Reshaping a nanobody against the chaperone FliS

The target is the flagellar secretion chaperone FliS from a Planctomycetota bacterium: MSYTNVATNYRRNAILNASPEKLVILLYEGAIQKLERAKIQLGTPGQTHSPEVGENLGKAMAIIGELRASLDFEKGKDIAKQLDGLYEFCIDQIHHANVQRIPEALQPTIKVMKTLKEAWDEIVPA

The binder starts as this 118-residue nanobody: QVQLVESGGGLVQAGGSLRLSCAASGSISRFNIIGWYRQAPGKERELVAAITSNSALIYYADSVKGRFTISRDNAKNTVYLQMNSLKPEDTAVYYCAAFRFNTFSAYWGQGTQVTVSS

Predicted complex (target, then binder):
Amino acid sequence: MSYTNVATNYRRNAILNASPEKLVILLYEGAIQKLERAKIQLGTPGQTHSPEVGENLGKAMAIIGELRASLDFEKGKDIAKQLDGLYEFCIDQIHHANVQRIPEALQPTIKVMKTLKEAWDEIVPA
Amino acid sequence: QVQLVESGGGLVQAGGSLRLSCAASGSISRFNIIGWYRQAPGKERELVAAITSNSALIYYADSVKGRFTISRDNAKNTVYLQMNSLKPEDTAVYYCAAFRFNTFSAYWGQGTQVTVSS
């Protein structure tokens, strides 16, 4: 399964209902900001094991969990299943990064979240 | 299928307060995010405040930060916008909106007028 294909399908299906996608963008932006801050902290001597890393990762997981918990599998079809799999991957990778305390461990999650956000950005009028 | 109904708008003097309510006909916990938008005459609709189901994200536009507070009561299927220190530039129709990611569905209320006189 390619997450790029999931993002493309997400964008196409969202075109008919563009008005509140700024709400979706806020969720992605919030998660990405927490992940990027945690990644910087993990790569900063003296901050690698700080409680602030755990706080930022916990907030990112909570936002992604909200996205995941709100999926409608009944009428969401294969897109809901694909998004569920991507969100599960992201949560697993955040947990992995929290255990290893290695900044590079967050990059796959950051990339997935940015790709999904870009799909939404492309349907929001300027 | 889902209906959102705003209430609590009205006419108020500058510096005053109003509380808007957004009541949903179904469970609001099934939405990713619920937000308040406003549209002044001749202007584009803008996002004012938003809150997620688990409150992991709470957002305010810079123009309302410190004056407006969004909250939710899941038992009543209601989202609130407490608006304090109102200014004439807050005059607009205020809309509640709810969004589901995987069905690409947006649900809008009918709007409630807020008029702030100087």

The site is a mostly helical face of FliS. One stretch includes Pro20, Leu23, Val24, Leu26 and Leu27, and another runs from Lys59 past Ile63, Glu66, Leu67 and Ser70 into a loop at Asp72. Both chains are numbered sequentially, without an antibody numbering scheme.

All structures and binding effects here are computed, resting on a model's judgement of the interface rather than on measurement. Each variant is compared with the parent sequence, the best design up to that point, and substitutions are always in the nanobody. The starting design cannot be placed on FliS with confidence.

The first variant changes Leu57 to Met in CDR2 and Arg100 to His in CDR3, and computed binding goes down. Methionine is a more flexible hydrophobe, and histidine is shorter and mostly uncharged. Neither design has a reliable pose, so contacts cannot explain the result.

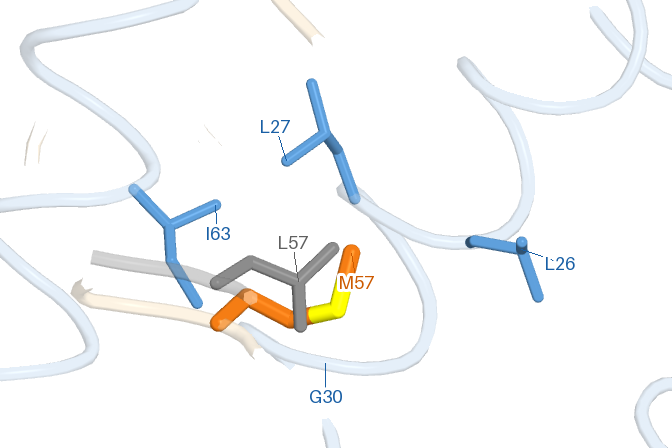
Leu57 to Met, with the old side chain gray, the new one orange, and target Leu26, Leu27, Gly30 and Ile63 blue. Throughout, dashed lines are the polar contacts of just the one model drawn; some don't hold up in repeat predictions, and the text doesn't count them.

With Ala50 to Met in CDR2 and Asn102 to Ile in CDR3, computed binding also goes down. Both add hydrophobic bulk, but the placement stays uncertain and offers no explanation. The starting design remains the parent sequence.

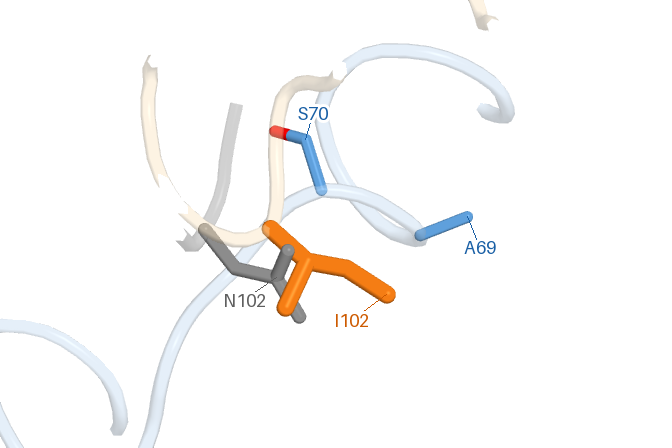
Asn102 to Ile near target Ala69 and Ser70, with the old binder laid onto the new pose.

The next variant combines Ile34 to Met in CDR1, Thr52 to Asn and Ser53 to Arg in CDR2, and Phe101 to Leu in CDR3. Computed binding goes up sharply, and a well-defined pose appears. Asn52 rests against target Leu27 and hydrogen-bonds to target Glu66, an acid that Arg53 also touches. Leu101 lies against target Ser70 and Trp120, while Met34 makes no lasting contact. Polar partners for Glu66 beside a compact hydrophobe plausibly suit this mixed surface, though no single substitution can take the credit. All four enter the parent sequence.

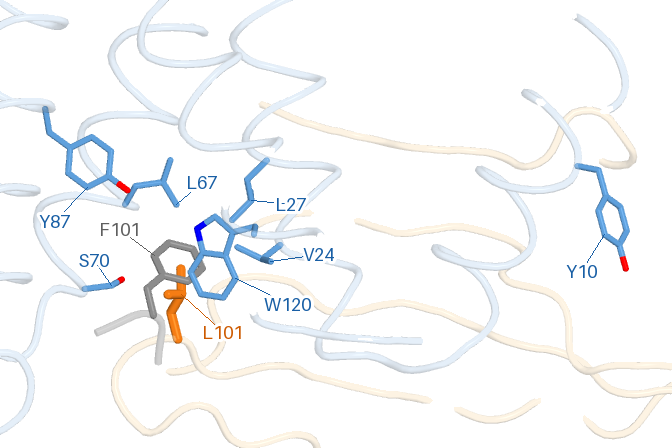
Phe101 to Leu among target Val24, Leu27, Leu67, Ser70 and Trp120.

Changing Ile33 to Leu in CDR1 and Tyr107 to His in CDR3 sends computed binding far down. In the parent sequence, Ile33 sits on target Leu23 and Leu26, whereas Tyr107 only grazes target Pro20. The variant has no dependable pose. Isoleucine's branching may matter to the fit, but the histidine could equally be responsible.

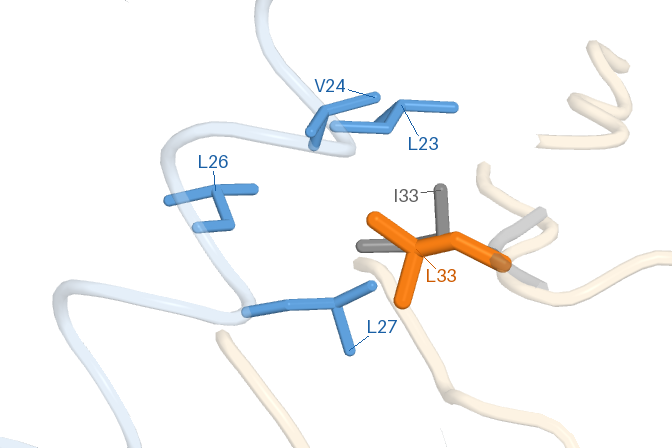
Ile33 to Leu beside target Leu23, Val24, Leu26 and Leu27.

For Asn32 to Ser, Asn52 to Tyr, Leu101 to Tyr and Phe104 to Val together, computed binding goes down steeply, and the placement becomes uncertain. The parent's Asn32 hydrogen-bonds to target Glu66 and Ser70, and its Phe104 covers target Glu21, Trp120 and Val124. Serine may be too short to keep those bonds, while tyrosines may crowd the spaces that Asn52 and Leu101 fill.

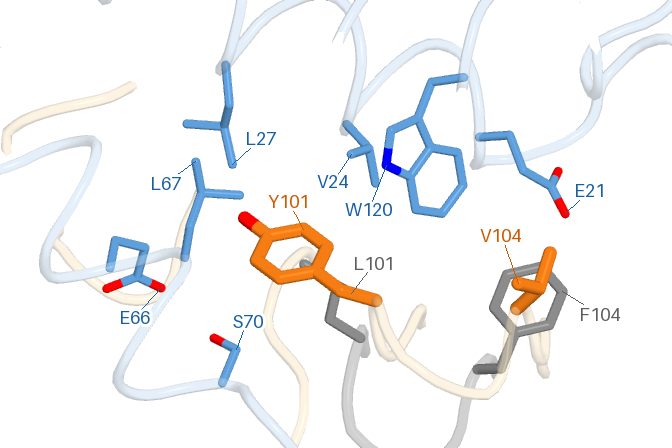
Leu101 to Tyr and Phe104 to Val, with target Glu21, Val24, Leu27, Leu67, Ser70 and Trp120.

Leu57 to Asp, Tyr59 to Gly and Phe99 to Trp likewise take computed binding far down, leaving no clear pose. Before the change, Leu57 meets target Leu26 and Ile63, Tyr59 meets target Leu16 and Leu26, and Phe99 meets target Pro20 and Glu21. A charge and a missing side chain probably make poor cover for the leucines, and tryptophan may be too large.

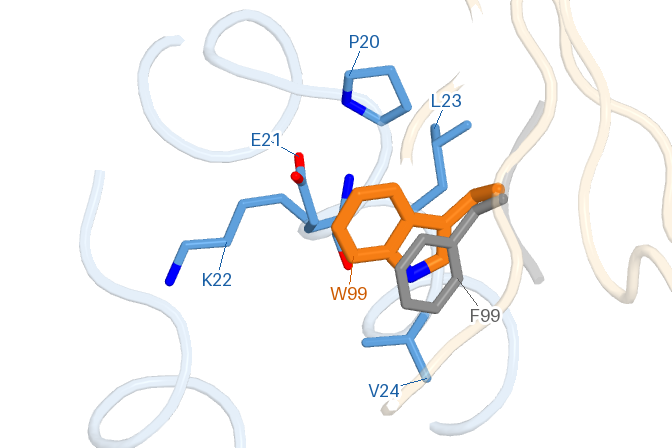
Phe99 to Trp near target Pro20 through Val24, with the variant laid onto the earlier design's pose.

When Asn52 to Ser is paired with Ala98 to Ile in CDR3, computed binding goes down. Ser52 loses the hydrogen bond to target Glu66 and only brushes target Leu27, and Ile98 finds no stable partner. The nanobody shifts, gaining a salt bridge from Arg53 to Glu66 but losing the bond from Asn32 to target Ser70. Asparagine's extra reach seems useful here.

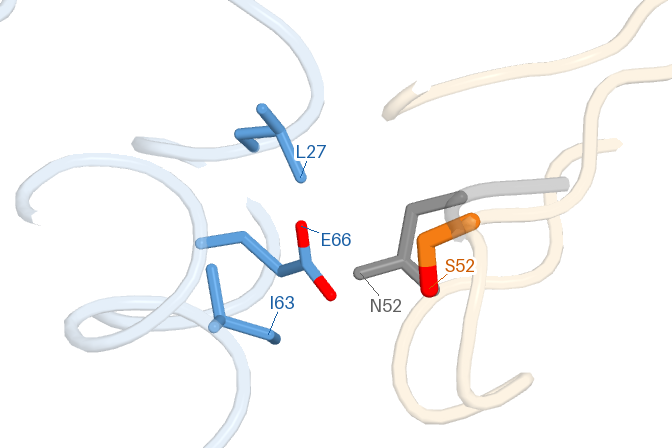
Asn52 to Ser beside target Leu27, Ile63 and Glu66.

A variant carrying Asn32 to Phe, Tyr59 to Leu and Phe104 to Leu sees computed binding go down by a wide margin, with no settled pose. Phenylalanine cannot reproduce the hydrogen bonds from Asn32 to target Glu66 and Ser70, which is one likely cause. The two leucines also replace rings that lay against FliS. The parent sequence is unchanged.

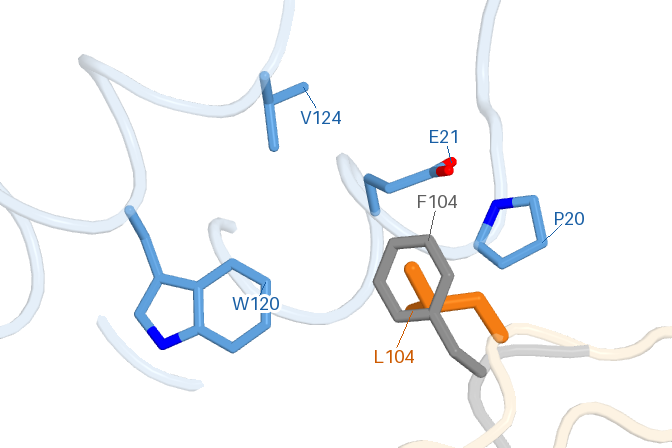
Phe104 to Leu near target Pro20, Glu21, Trp120 and Val124.

With Asn54 to Ser in CDR2, plus Asn102 to Arg and Phe104 to Gly in CDR3, computed binding goes up. Asn102 hardly reached target Ser70 and Asp72, but the longer Arg102 lies against both and hydrogen-bonds to the target backbone at Ala69 and Leu71. Arginine suits such a spot because it can donate to several exposed carbonyls. That gain may outweigh two losses: Ser54 gives up a bond to the backbone of target Ala62, and Gly104 abandons the phenylalanine's contacts, which evidently are dispensable in this combination. The variant becomes the parent sequence.

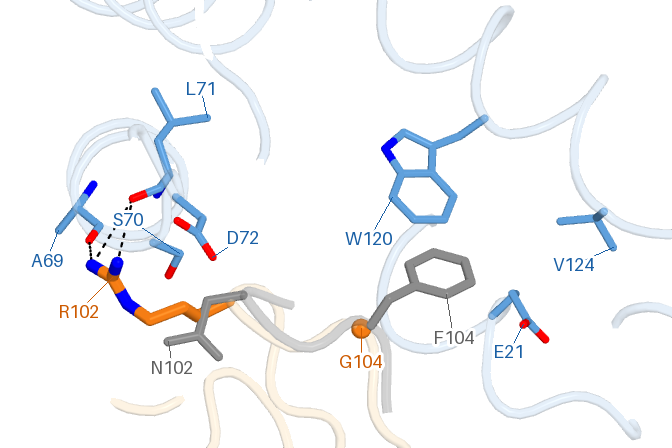
Asn102 to Arg and Phe104 to Gly, with target Glu21, Ala69 through Asp72, Trp120 and Val124.

Adding Ser55 to Glu in CDR2 and Ala106 to Ile in CDR3 makes computed binding go up again. Position 55 has no persistent target contact before or after. Ala106 touched target Pro20, and Ile106 extends to target Leu23 as well. Leu101 also gains target Leu67, although framework residues Tyr37 and Arg45 lose hydrogen bonds to the target backbone. Fuller hydrophobic packing is the likelier explanation, and both substitutions are carried forward.

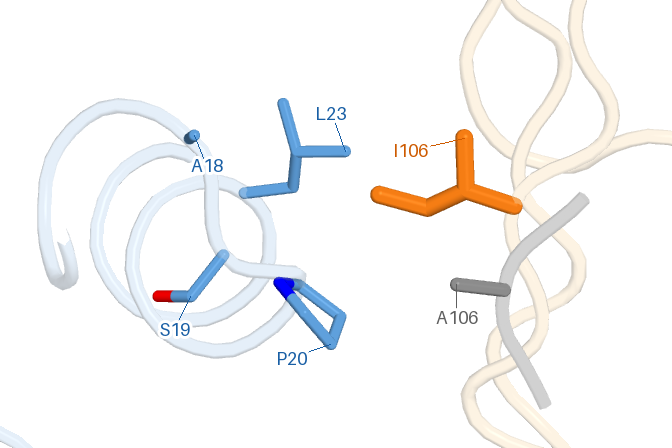
Ala106 to Ile beside target Ala18, Ser19, Pro20 and Leu23.

On introducing Ala56 to Val and Leu57 to Phe in CDR2, computed binding goes down a long way. Val56 keeps the alanine's contacts with target Lys59 and Ile63. Phe57 keeps target Leu26 and Leu27 and adds Gly30 and Ile63, while Ile106 loses target Leu23. These contacts do not account for so large a drop, and they show that touching more residues need not mean a better fit.

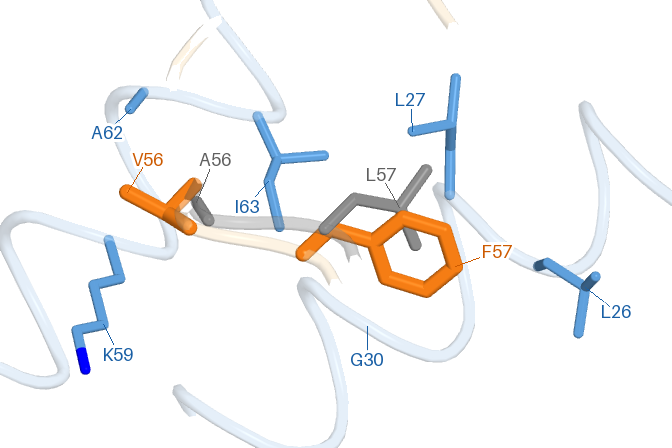
Leu57 to Phe and Ala56 to Val, with target Leu26, Leu27, Gly30, Lys59, Ala62 and Ile63.

Asn32 to Arg, Ile33 to Phe, Arg53 to His and Arg102 to Ile together drive computed binding far down. Arg32 forms a salt bridge with target Glu66, but His53 loses the one Arg53 made. Phe33 trades target Leu27 for Glu66. Ile102 gives up the bond to the backbone of target Leu71 and settles among target Tyr10, Val24, Leu67 and Leu71. The whole nanobody moves, suggesting that the new contacts come at the expense of the old fit.

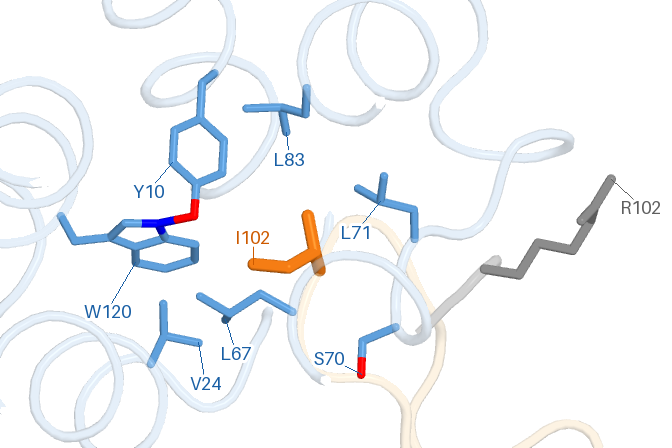
Arg102 to Ile among target Tyr10, Val24, Leu67 and Leu71, with the old binder laid onto the new pose.

The combination of Ser54 to Asp, Leu101 to Arg, Arg102 to Asn and Ile106 to Phe brings computed binding sharply down. The parent's Leu101 nestles among target Val24, Leu27, Leu67 and Ser70, whereas Arg101 touches only Ala69, as might be expected of a charge excluded from an oily pocket. Asn102 makes a backbone bond to target Ala69 but leaves Asp72. Asp54 rests on target Ala62, and Phe106 exchanges target Leu23 for Glu21 and Val24. Asn32 also loses its hydrogen bonds.

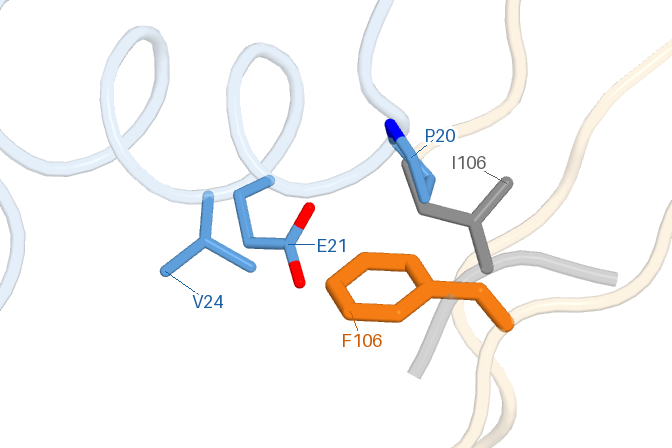
Ile106 to Phe near target Pro20, Glu21 and Val24, with the old binder laid onto the new pose.

After Tyr59 to Arg and Leu101 to Thr, computed binding goes down heavily. Arg59 stays on target Leu26 and adds a salt bridge to target Glu29. Thr101 keeps target Val24 and hydrogen-bonds to Ser70, but no longer reaches Leu27 or Leu67, and Asn32 lets go of target Glu66. The new polar contacts apparently fail to repay these losses.

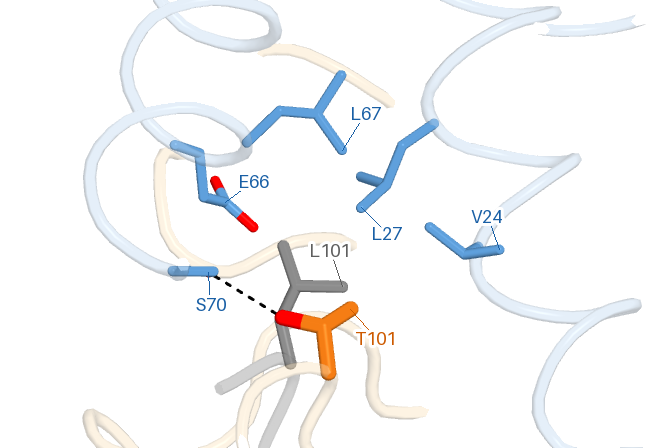
Leu101 to Thr with target Val24, Leu27, Glu66, Leu67 and Ser70.

Making Leu57 to Arg, Phe99 to Leu, Leu101 to Tyr and Gly104 to Leu at once sends computed binding far down, and the pose is no longer trustworthy. The first three alter the parent's hydrophobic core of contacts, including Phe99 on target Pro20, Leu23 and Val24. The fourth adds bulk where glycine only skimmed Pro20. Any of them could contribute.

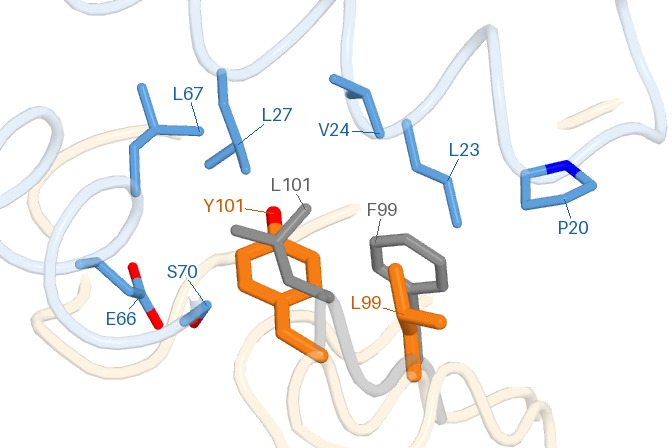
Leu101 to Tyr and Phe99 to Leu near target Pro20, Leu23, Val24, Leu27 and Leu67, with the variant laid onto the earlier design's pose.

The best design overall carries Met34, Asn52, Arg53, Ser54, Glu55, Leu101, Arg102, Gly104 and Ile106. Its modelled interface is confident, and its computed binding is far above that of the start: QVQLVESGGGLVQAGGSLRLSCAASGSISRFNIMGWYRQAPGKERELVAAINRSEALIYYADSVKGRFTISRDNAKNTVYLQMNSLKPEDTAVYYCAAFRLRTGSIYWGQGTQVTVSS

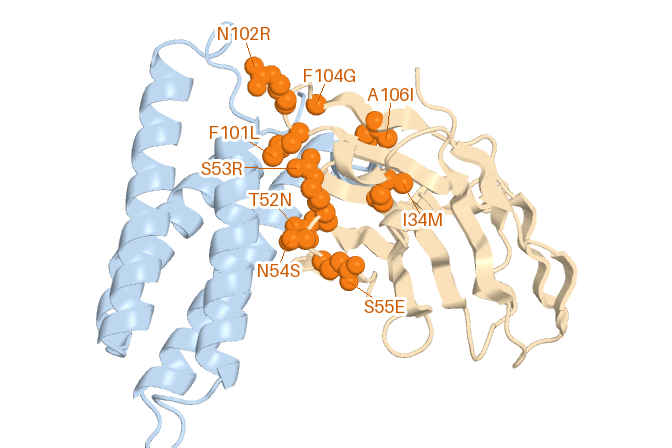
The final complex, with the target pale blue, the binder pale orange, and side chains that differ from the start as orange spheres.

For this face of FliS, the predictions favor closely fitted hydrophobic side chains bordered by polar ones. Binder Leu101 fills the space among target Val24, Leu27 and Leu67. Binder Ile33, Phe99 and Ile106 surround target Leu23, while binder Leu57 and Tyr59 cover target Leu26, and the small Ala56 meets target Ile63. At the border, the models favor hydrogen-bond donors: Asn32, Asn52 and the positive Arg53 for target Glu66, and a long arginine at 102 for the target loop at Leu71 and Asp72.

The predictions argue against aromatic, charged or small polar residues at binder position 101, charge or extra bulk at 57, and replacing either asparagine that bonds to target Glu66. Because substitutions were always tried in groups, these preferences are inferences from combinations.